Interviewer: How does a nanobody hold on to helices where charged side chains crowd around small greasy patches? That is the problem posed by this site on a putative TetR family transcriptional regulator from Mycobacteriales.

The target sequence is: MTSASAPVKPMRADARRNYDKIVSTAAEAFRESGIDASLDEIAKRAGVGPGTLYRHFPTRETLIAAAMRQETGRLLEFGDRDSGVGEGGASGPGEKLIDWLAALSRHVASYQGLPEVITAAARDRESPLFTSCSDLRNVGAGLLASAQEAGEIRADLTVDEVFTLANMVALGESCVESRRLLALAVEGIRPRADS

The starting nanobody is: QVQLQESGGGLVQAGGSLRLSCAASGSLSDFLFVDWDRQAPGKQRELVATIYGAGGTDYADSVKGRFTISRDNAKNTVYLQMNSLKPEDTAVYYCNAEPLSVSEKGSEYWGQGTQVTVSS

Predicted starting complex, target first:
Amino acid sequence: MTSASAPVKPMRADARRNYDKIVSTAAEAFRESGIDASLDEIAKRAGVGPGTLYRHFPTRETLIAAAMRQETGRLLEFGDRDSGVGEGGASGPGEKLIDWLAALSRHVASYQGLPEVITAAARDRESPLFTSCSDLRNVGAGLLASAQEAGEIRADLTVDEVFTLANMVALGESCVESRRLLALAVEGIRPRADS
Amino acid sequence: QVQLQESGGGLVQAGGSLRLSCAASGSLSDFLFVDWDRQAPGKQRELVATIYGAGGTDYADSVKGRFTISRDNAKNTVYLQMNSLKPEDTAVYYCNAEPLSVSEKGSEYWGQGTQVTVSS
């Protein structure tokens, strides 16, 4: 029996537990097997029927989006962080953006197939993956604006380009290539030399 | 060339604690991040914890709540506090760093590792 999820009444506790189990199970499966992991196997591992999974997540992309949102908590916290350890070593807003770019790149890279799906979704502003990243985009936009206001990151960089750079780094075919791409991206976003 | 040196490993009973240190010969501000990895005999190396240049941290699920990564910029040292140790934490632990600037050279890990053995 499926739980109805109408706007007028809240999701019932058992339906919410199913939703959370599916999302957590999917995140594990995507880490283990990449974003092409079997949805039927995810449903089985979560202890729900395939119909229940499909009602919560009509497409694979909607499930990927939900799983990624669950796993991005630390990326959302970058906007709130102080420099951390060492009072004499102040972290400027440019360093905060660079940290965030590095963390985002590594997050995307940890799921085989995800960079390719993000690339495809970039052409569709209506895609669940694009629309589900709004909180993450807001954090990135804030970090970018602060870094640009301080003159620590080039003024013509957009948050969409930050996401694109992170994804391009994640597309690296080896650890060495991804590290070099990250270093190049970091150099490329610094303020332009005055000519 | 920057060198990383791990220390603080040893033998400890299950449930015990150890603190690992990763001392850098240069400034920690020169890195995008510092990782602790581990490798058990016959296993693939796995990422355990990360600390980023501005202080953000991340942990493998297997160690969340038990391990804490931190740094002391004045001492150019990154620490891994390992609490509630389990036999499956037995491994050689390595620190590794990612350079901030591309103008020098590609990233490398520099440590030789420190052995942690957790007995039941």

Designer: It has to suit both kinds of chemistry. Every structure and binding outcome here is computed by a model, not measured. Numbering runs sequentially along each chain, with no antibody scheme.

Interviewer: The first trial is Leu32→Trp, in CDR1, where the leucine rests against the target's Leu182 and Val186. Is predicted binding weaker or stronger?

Designer: Weaker, most likely, and the model finds no reliable placement for the variant. Tryptophan is also hydrophobic, but its rigid double ring may be too large for this patch.

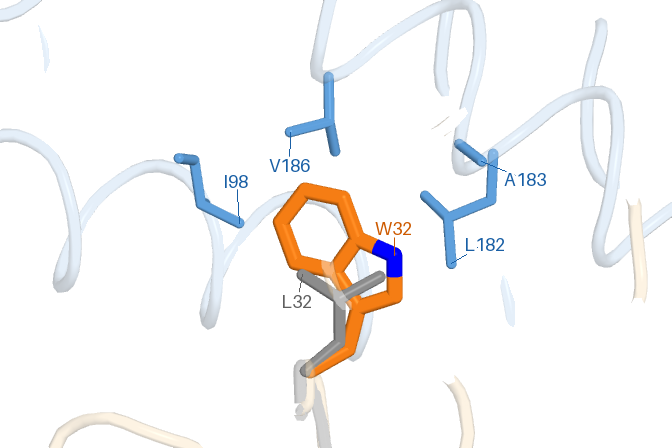
Leu32→Trp near target Leu182 and Val186, with the old side chain gray, the new one orange and target residues blue. Throughout, dashed lines are the polar contacts of just the one model drawn; the description keeps to bonds found in a majority of the models.

Interviewer: Next come Gly55→Asp in CDR2 and Ser101→Asn in CDR3. The glycine grazes the target's Ser83 and Asp99, and the serine hydrogen-bonds to its Glu187. Is this expected to mature affinity?

Designer: No, predicted affinity erodes, and the docking becomes uncertain. A new carboxylate could repel Asp99, or asparagine could spoil the bond to Glu187.

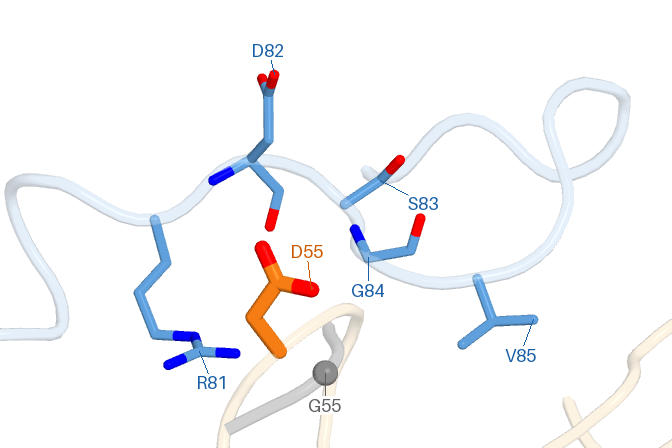
Gly55→Asp beside target Asp82, Ser83 and Gly84.

Interviewer: What about Gly55→Arg, with Asn96→His at a CDR3 position that has no lasting target contact? Should that raise or lower predicted binding?

Designer: Lower it, most likely, again without a trustworthy pose. Since both charges fare poorly at 55, the spot may need glycine's small size, though each trial includes a second substitution.

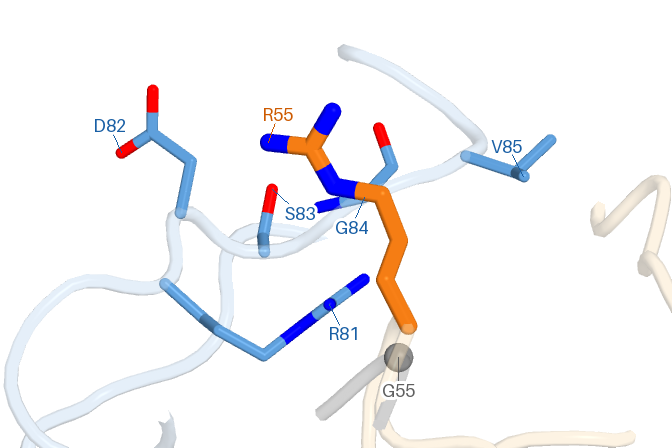
Gly55→Arg beside target Arg81, Asp82 and Ser83.

Interviewer: In CDR1, Phe33 lies against the target's Arg106. After Phe33→Ile, does the modelled binder attach better?

Designer: No, it is predicted to attach about as before. Isoleucine keeps the Arg106 contact, suggesting that an aromatic ring is dispensable. Without a gain, phenylalanine stays.

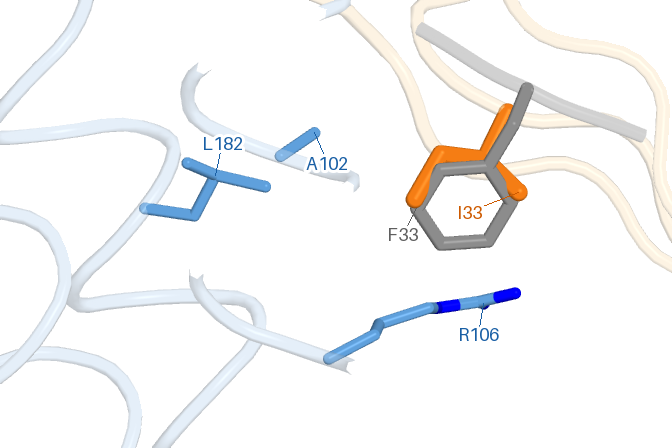
Phe33→Ile near target Ala102, Arg106 and Leu182.

Interviewer: And Phe33→Leu, replacing that same ring on Arg106: weaker or stronger in the prediction?

Designer: Probably neither; roughly equal, so it is not kept. But the nanobody docks differently, with Leu33 against the target's Arg12, so this says little about how leucine suits the original site.

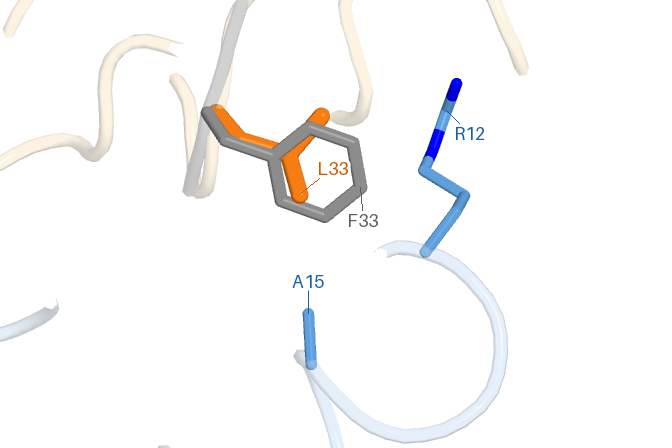
Phe33→Leu near target Arg12 and Ala15.

Interviewer: Now Leu32→Lys joins Phe33→Ile, changing the residues that touch the target's Leu182, Val186 and Arg106. Would predicted affinity mature?

Designer: No, it is expected to erode, and no convincing complex emerges. Phe33→Ile alone is neutral, which points to the lysine. Its charge would probably be costly to bury against leucine and valine.

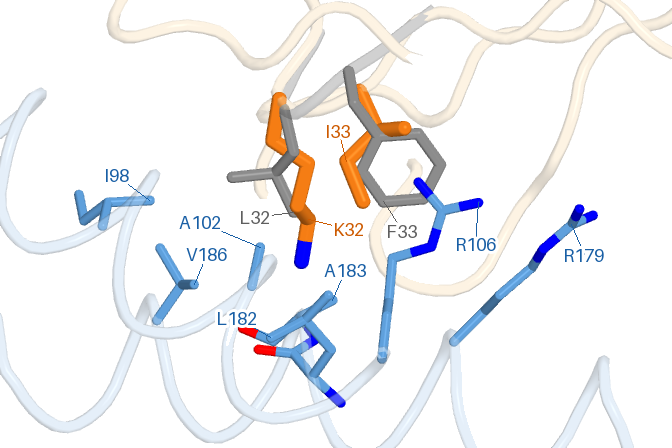
Leu32→Lys and Phe33→Ile near target Arg106, Leu182 and Val186.

Interviewer: In CDR2, take Tyr52→Leu with Gly56→Thr. The tyrosine covers the target's Asp99, Ala102 and Ala103, while the glycine has no steady partner. Does computed binding rise or fall?

Designer: It most likely falls, and the placement is unreliable. Leucine may cover those small alanines less well than a broad ring, but the branched threonine could also disturb the loop.

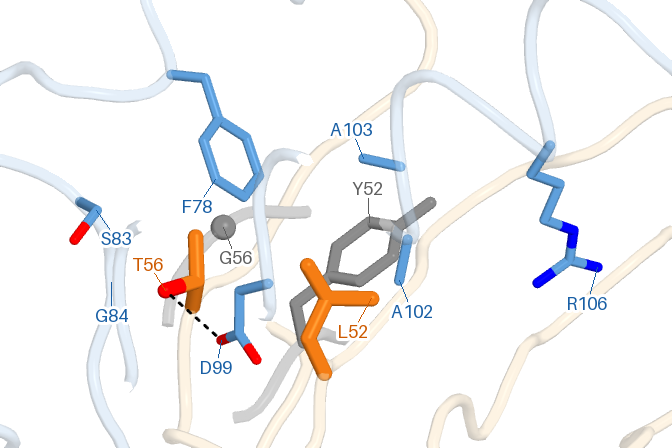
Tyr52→Leu and Gly56→Thr near target Phe78, Asp99, Ala102 and Ala103.

Interviewer: The binder's Gly53 hydrogen-bonds through its backbone to the target's Asp99. Is Gly53→Ser predicted to attach better?

Designer: No, less well, and the model cannot dock it convincingly. Even a small side chain may crowd this approach or disfavor a backbone shape that glycine adopts easily.

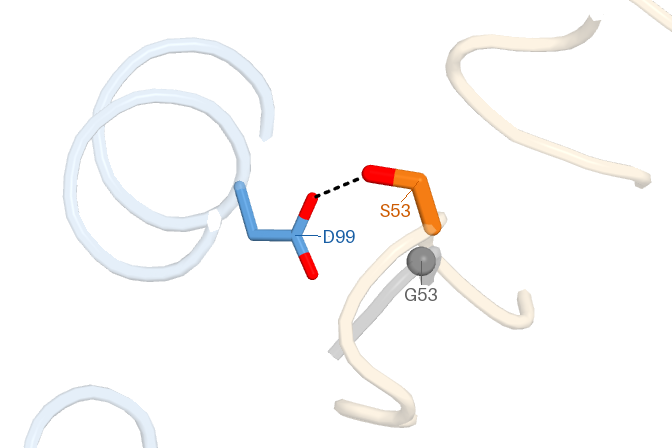
Gly53→Ser beside target Asp99.

Interviewer: Ser107 in CDR3 only brushes the target's Arg179. Would the modelled Ser107→Tyr variant bind more weakly or more strongly?

Designer: More weakly, most likely, with no dependable pose. Tyrosine can stack on arginine, but here its bulk may not fit.

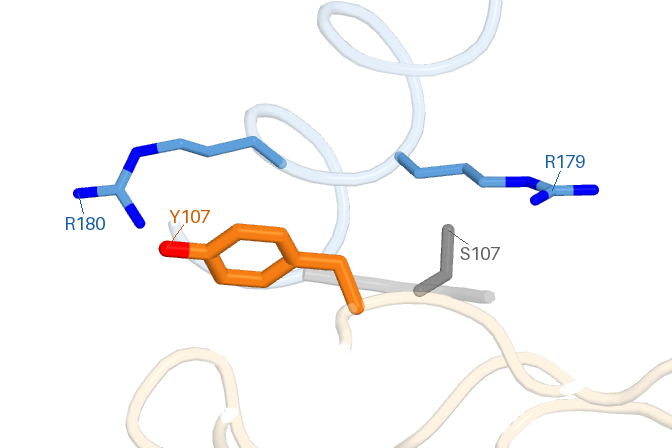
Ser107→Tyr near target Arg179 and Arg180.

Interviewer: Next are Ala54→Tyr in CDR2 and Asn96→Met. The alanine touches the target's Lys96 and Asp99, with a backbone hydrogen bond to the latter; the asparagine makes no steady contact. Does the model see affinity maturing?

Designer: No, predicted affinity erodes and the pose is unresolved. A large ring could push the loop off Asp99, although methionine may contribute.

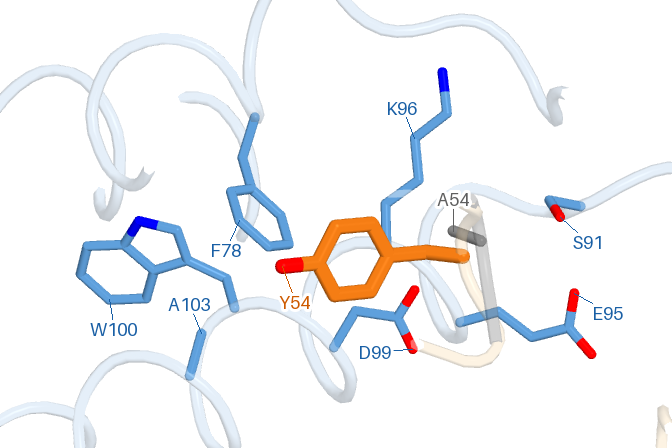
Ala54→Tyr near target Glu95, Lys96 and Asp99.

Interviewer: Leu32→Ser and Gly53→Asn alter the contact with the target's Leu182 and Val186 and the residue bonded to its Asp99. Is binding expected to rise or fall?

Designer: To fall, most likely, with no credible docking. Serine offers little nonpolar surface, and asparagine may crowd position 53 as serine seems to. Either could suffice. The starting nanobody remains the best design so far.

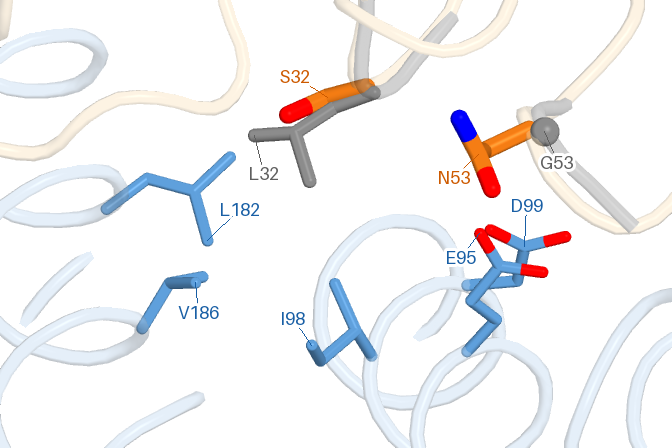
Leu32→Ser and Gly53→Asn near target Asp99, Leu182 and Val186.

Interviewer: Asp58 in CDR2 leans on the target's Arg74 and forms a salt bridge with it. After Asp58→Glu, is attachment predicted to improve?

Designer: Yes, the modelled binder attaches better, and this becomes the best design so far. The pose shifts, the salt bridge disappears, and Glu58 only skims the target's Leu75, Phe78 and Ala103. Those light contacts don't explain the gain; the longer side chain may favor a better overall seating.

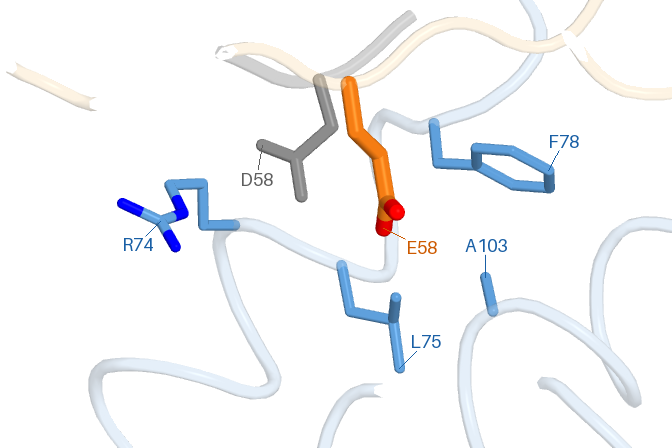
Asp58→Glu near target Arg74, Leu75, Phe78 and Ala103.

Interviewer: In that design, the binder's Ala54 presses on the target's Glu95, Lys96 and Asp99, and its backbone bonds to Ser91 and Asp99. Is Ala54→Gly weaker or stronger by prediction?

Designer: Stronger, most likely, so it is carried forward. Glycine gives up the packing but keeps both hydrogen bonds, and the binder's Thr57 gains a backbone-to-backbone bond with the target's Glu77. Removing the methyl group may let the loop settle more comfortably.

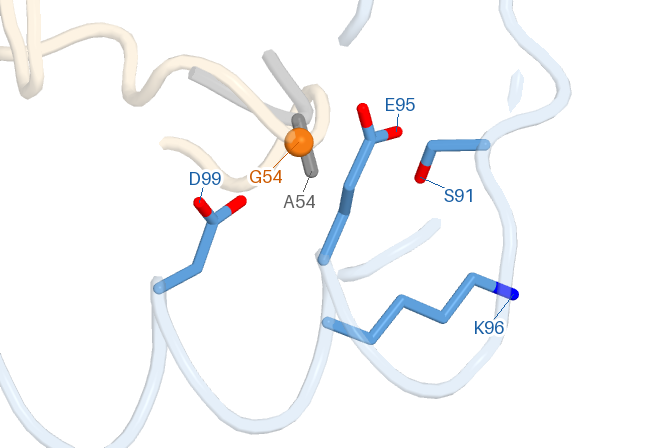
Ala54→Gly near target Ser91, Glu95, Lys96 and Asp99.

Interviewer: In CDR3, Glu98→Leu comes with Lys105→Arg. The glutamate lies along the target's Arg179 and salt-bridges to it; the lysine has no stable contact. Would this count as predicted affinity maturation?

Designer: Yes, computed affinity improves, and both substitutions are kept. Leu98 still lies against Arg179, while Arg105 finds no lasting partner. Nonpolar contact with arginine's carbon chain may compensate for the salt bridge, since an exposed ion pair competes with water. Neither substitution is tested alone, so the credit is uncertain.

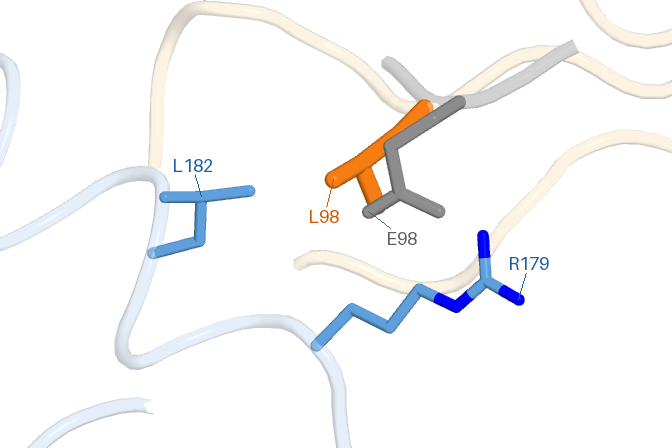
Glu98→Leu near target Arg179 and Leu182.

Interviewer: Then Gly56→Asn with Ser107→Asn. By now the glycine's backbone bonds to the target's Asp99, and the serine has no steady contact. Should predicted binding go up or down?

Designer: Up, most likely, making this the best design so far. Asn56 keeps the backbone bond, adds another hydrogen bond to Asp99 and nestles against the target's Phe78. Asn107 just reaches its Val176.

Nearby, the binder's Gly53 gains a backbone bond to Asp99, and Tyr52 picks up Phe78 while losing contact with the target's Leu76 and a hydrogen bond to Arg106. The Thr57 bond to Glu77 also goes. An amide donating to a carboxylate is a plausible source of the gain, though the two substitutions aren't separated.

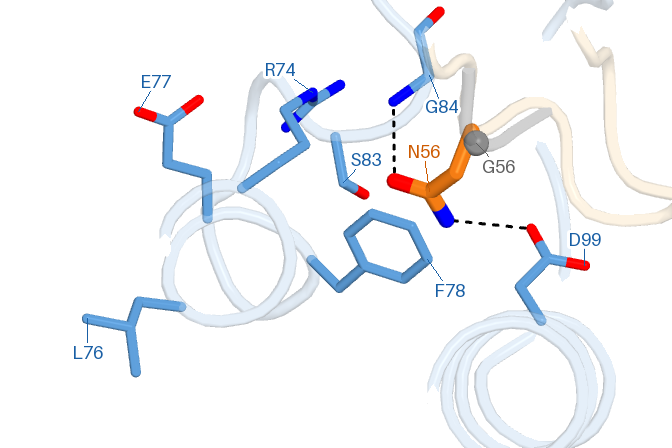
Gly56→Asn near target Phe78 and Asp99.

Interviewer: Consider Gly54→His with Asn96→Gln. The glycine's backbone bonds to the target's Ser91 and Asp99, and the asparagine lightly touches its Arg179. Does the modelled binder attach better?

Designer: No, it is predicted to attach far less well, with no reliable pose. Crowding at 54 would fit the tyrosine result and glycine's advantage over alanine. Still, both ring substitutions come with a change at the binder's position 96, which could share the blame.

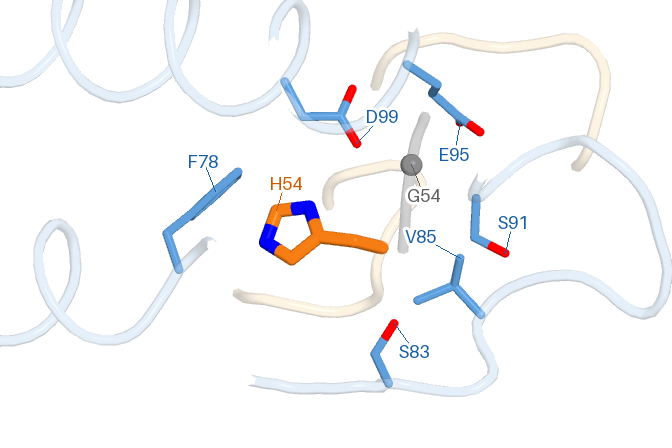
Gly54→His near target Ser91, Glu95 and Asp99.

Interviewer: The binder's Leu32 now contacts the target's Leu182, Ala183 and Val186. Is Leu32→Ile predicted to be weaker or stronger?

Designer: Probably neither; roughly equal, so leucine stays. Isoleucine meets the same residues. The binder's Asn96 gains a hydrogen bond to the target's Arg179 and Leu98 reaches its Leu182, without a clear benefit. The patch seems to accept either aliphatic shape at this size.

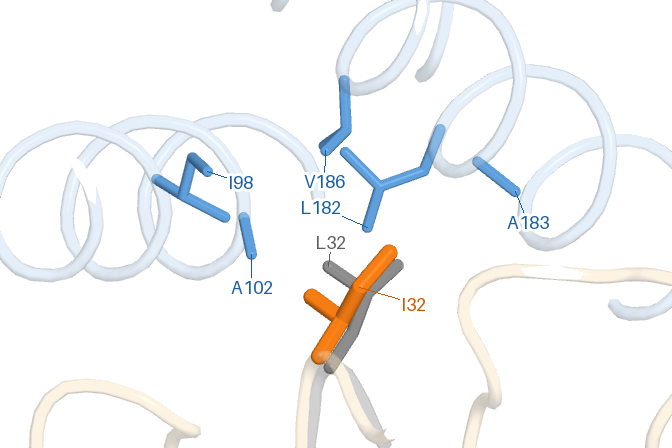
Leu32→Ile near target Leu182, Ala183 and Val186.

Interviewer: Which design comes out best overall?

Designer: The one carrying Ala54→Gly, Gly56→Asn, Asp58→Glu, Glu98→Leu, Lys105→Arg and Ser107→Asn. Its predicted binding is far better than the starting nanobody's, and the model is confident of the interface.

Its sequence is: QVQLQESGGGLVQAGGSLRLSCAASGSLSDFLFVDWDRQAPGKQRELVATIYGGGNTEYADSVKGRFTISRDNAKNTVYLQMNSLKPEDTAVYYCNALPLSVSERGNEYWGQGTQVTVSS

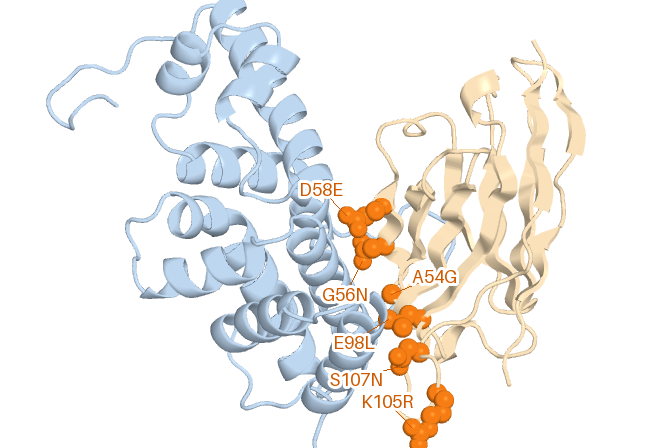
The whole final complex, with the target pale blue, the binder pale orange and side chains that differ from the start as orange spheres.

Interviewer: So what does this target want from a binder?

Designer: The predictions favor a close-fitting CDR2 around the target's Asp99. Glycines at binder positions 53 to 55 offer it backbone hydrogen bonds, and Asn56 adds its amide. Tyr52 covers the target's Phe78, Ala102 and Ala103. Position 58 does better with glutamate than aspartate, and in the final model it touches Phe78 and hydrogen-bonds to the target's His107.

Elsewhere, they favor medium-sized aliphatic side chains: leucine or isoleucine at binder position 32 against the target's Leu182, Ala183 and Val186, with the binder's Val102 on Ala183 and Leu184. The target's arginines take both nonpolar and acidic partners. Arg106 meets the binder's Phe33, where isoleucine also serves, and Asp35; Arg179 meets its Leu98 and Glu108. Asp35, Val102 and Glu108 are never varied, so their importance is inferred from contacts alone, as is a possible repulsion between framework Asp61 and the target's Glu71.

The predictions argue against side chains at 53 and 54, and less firmly at 55, against large rings at 32 or 107, and against a charge at 32. They also caution against preserving every salt bridge, since two of the steps that improve predicted binding give one up.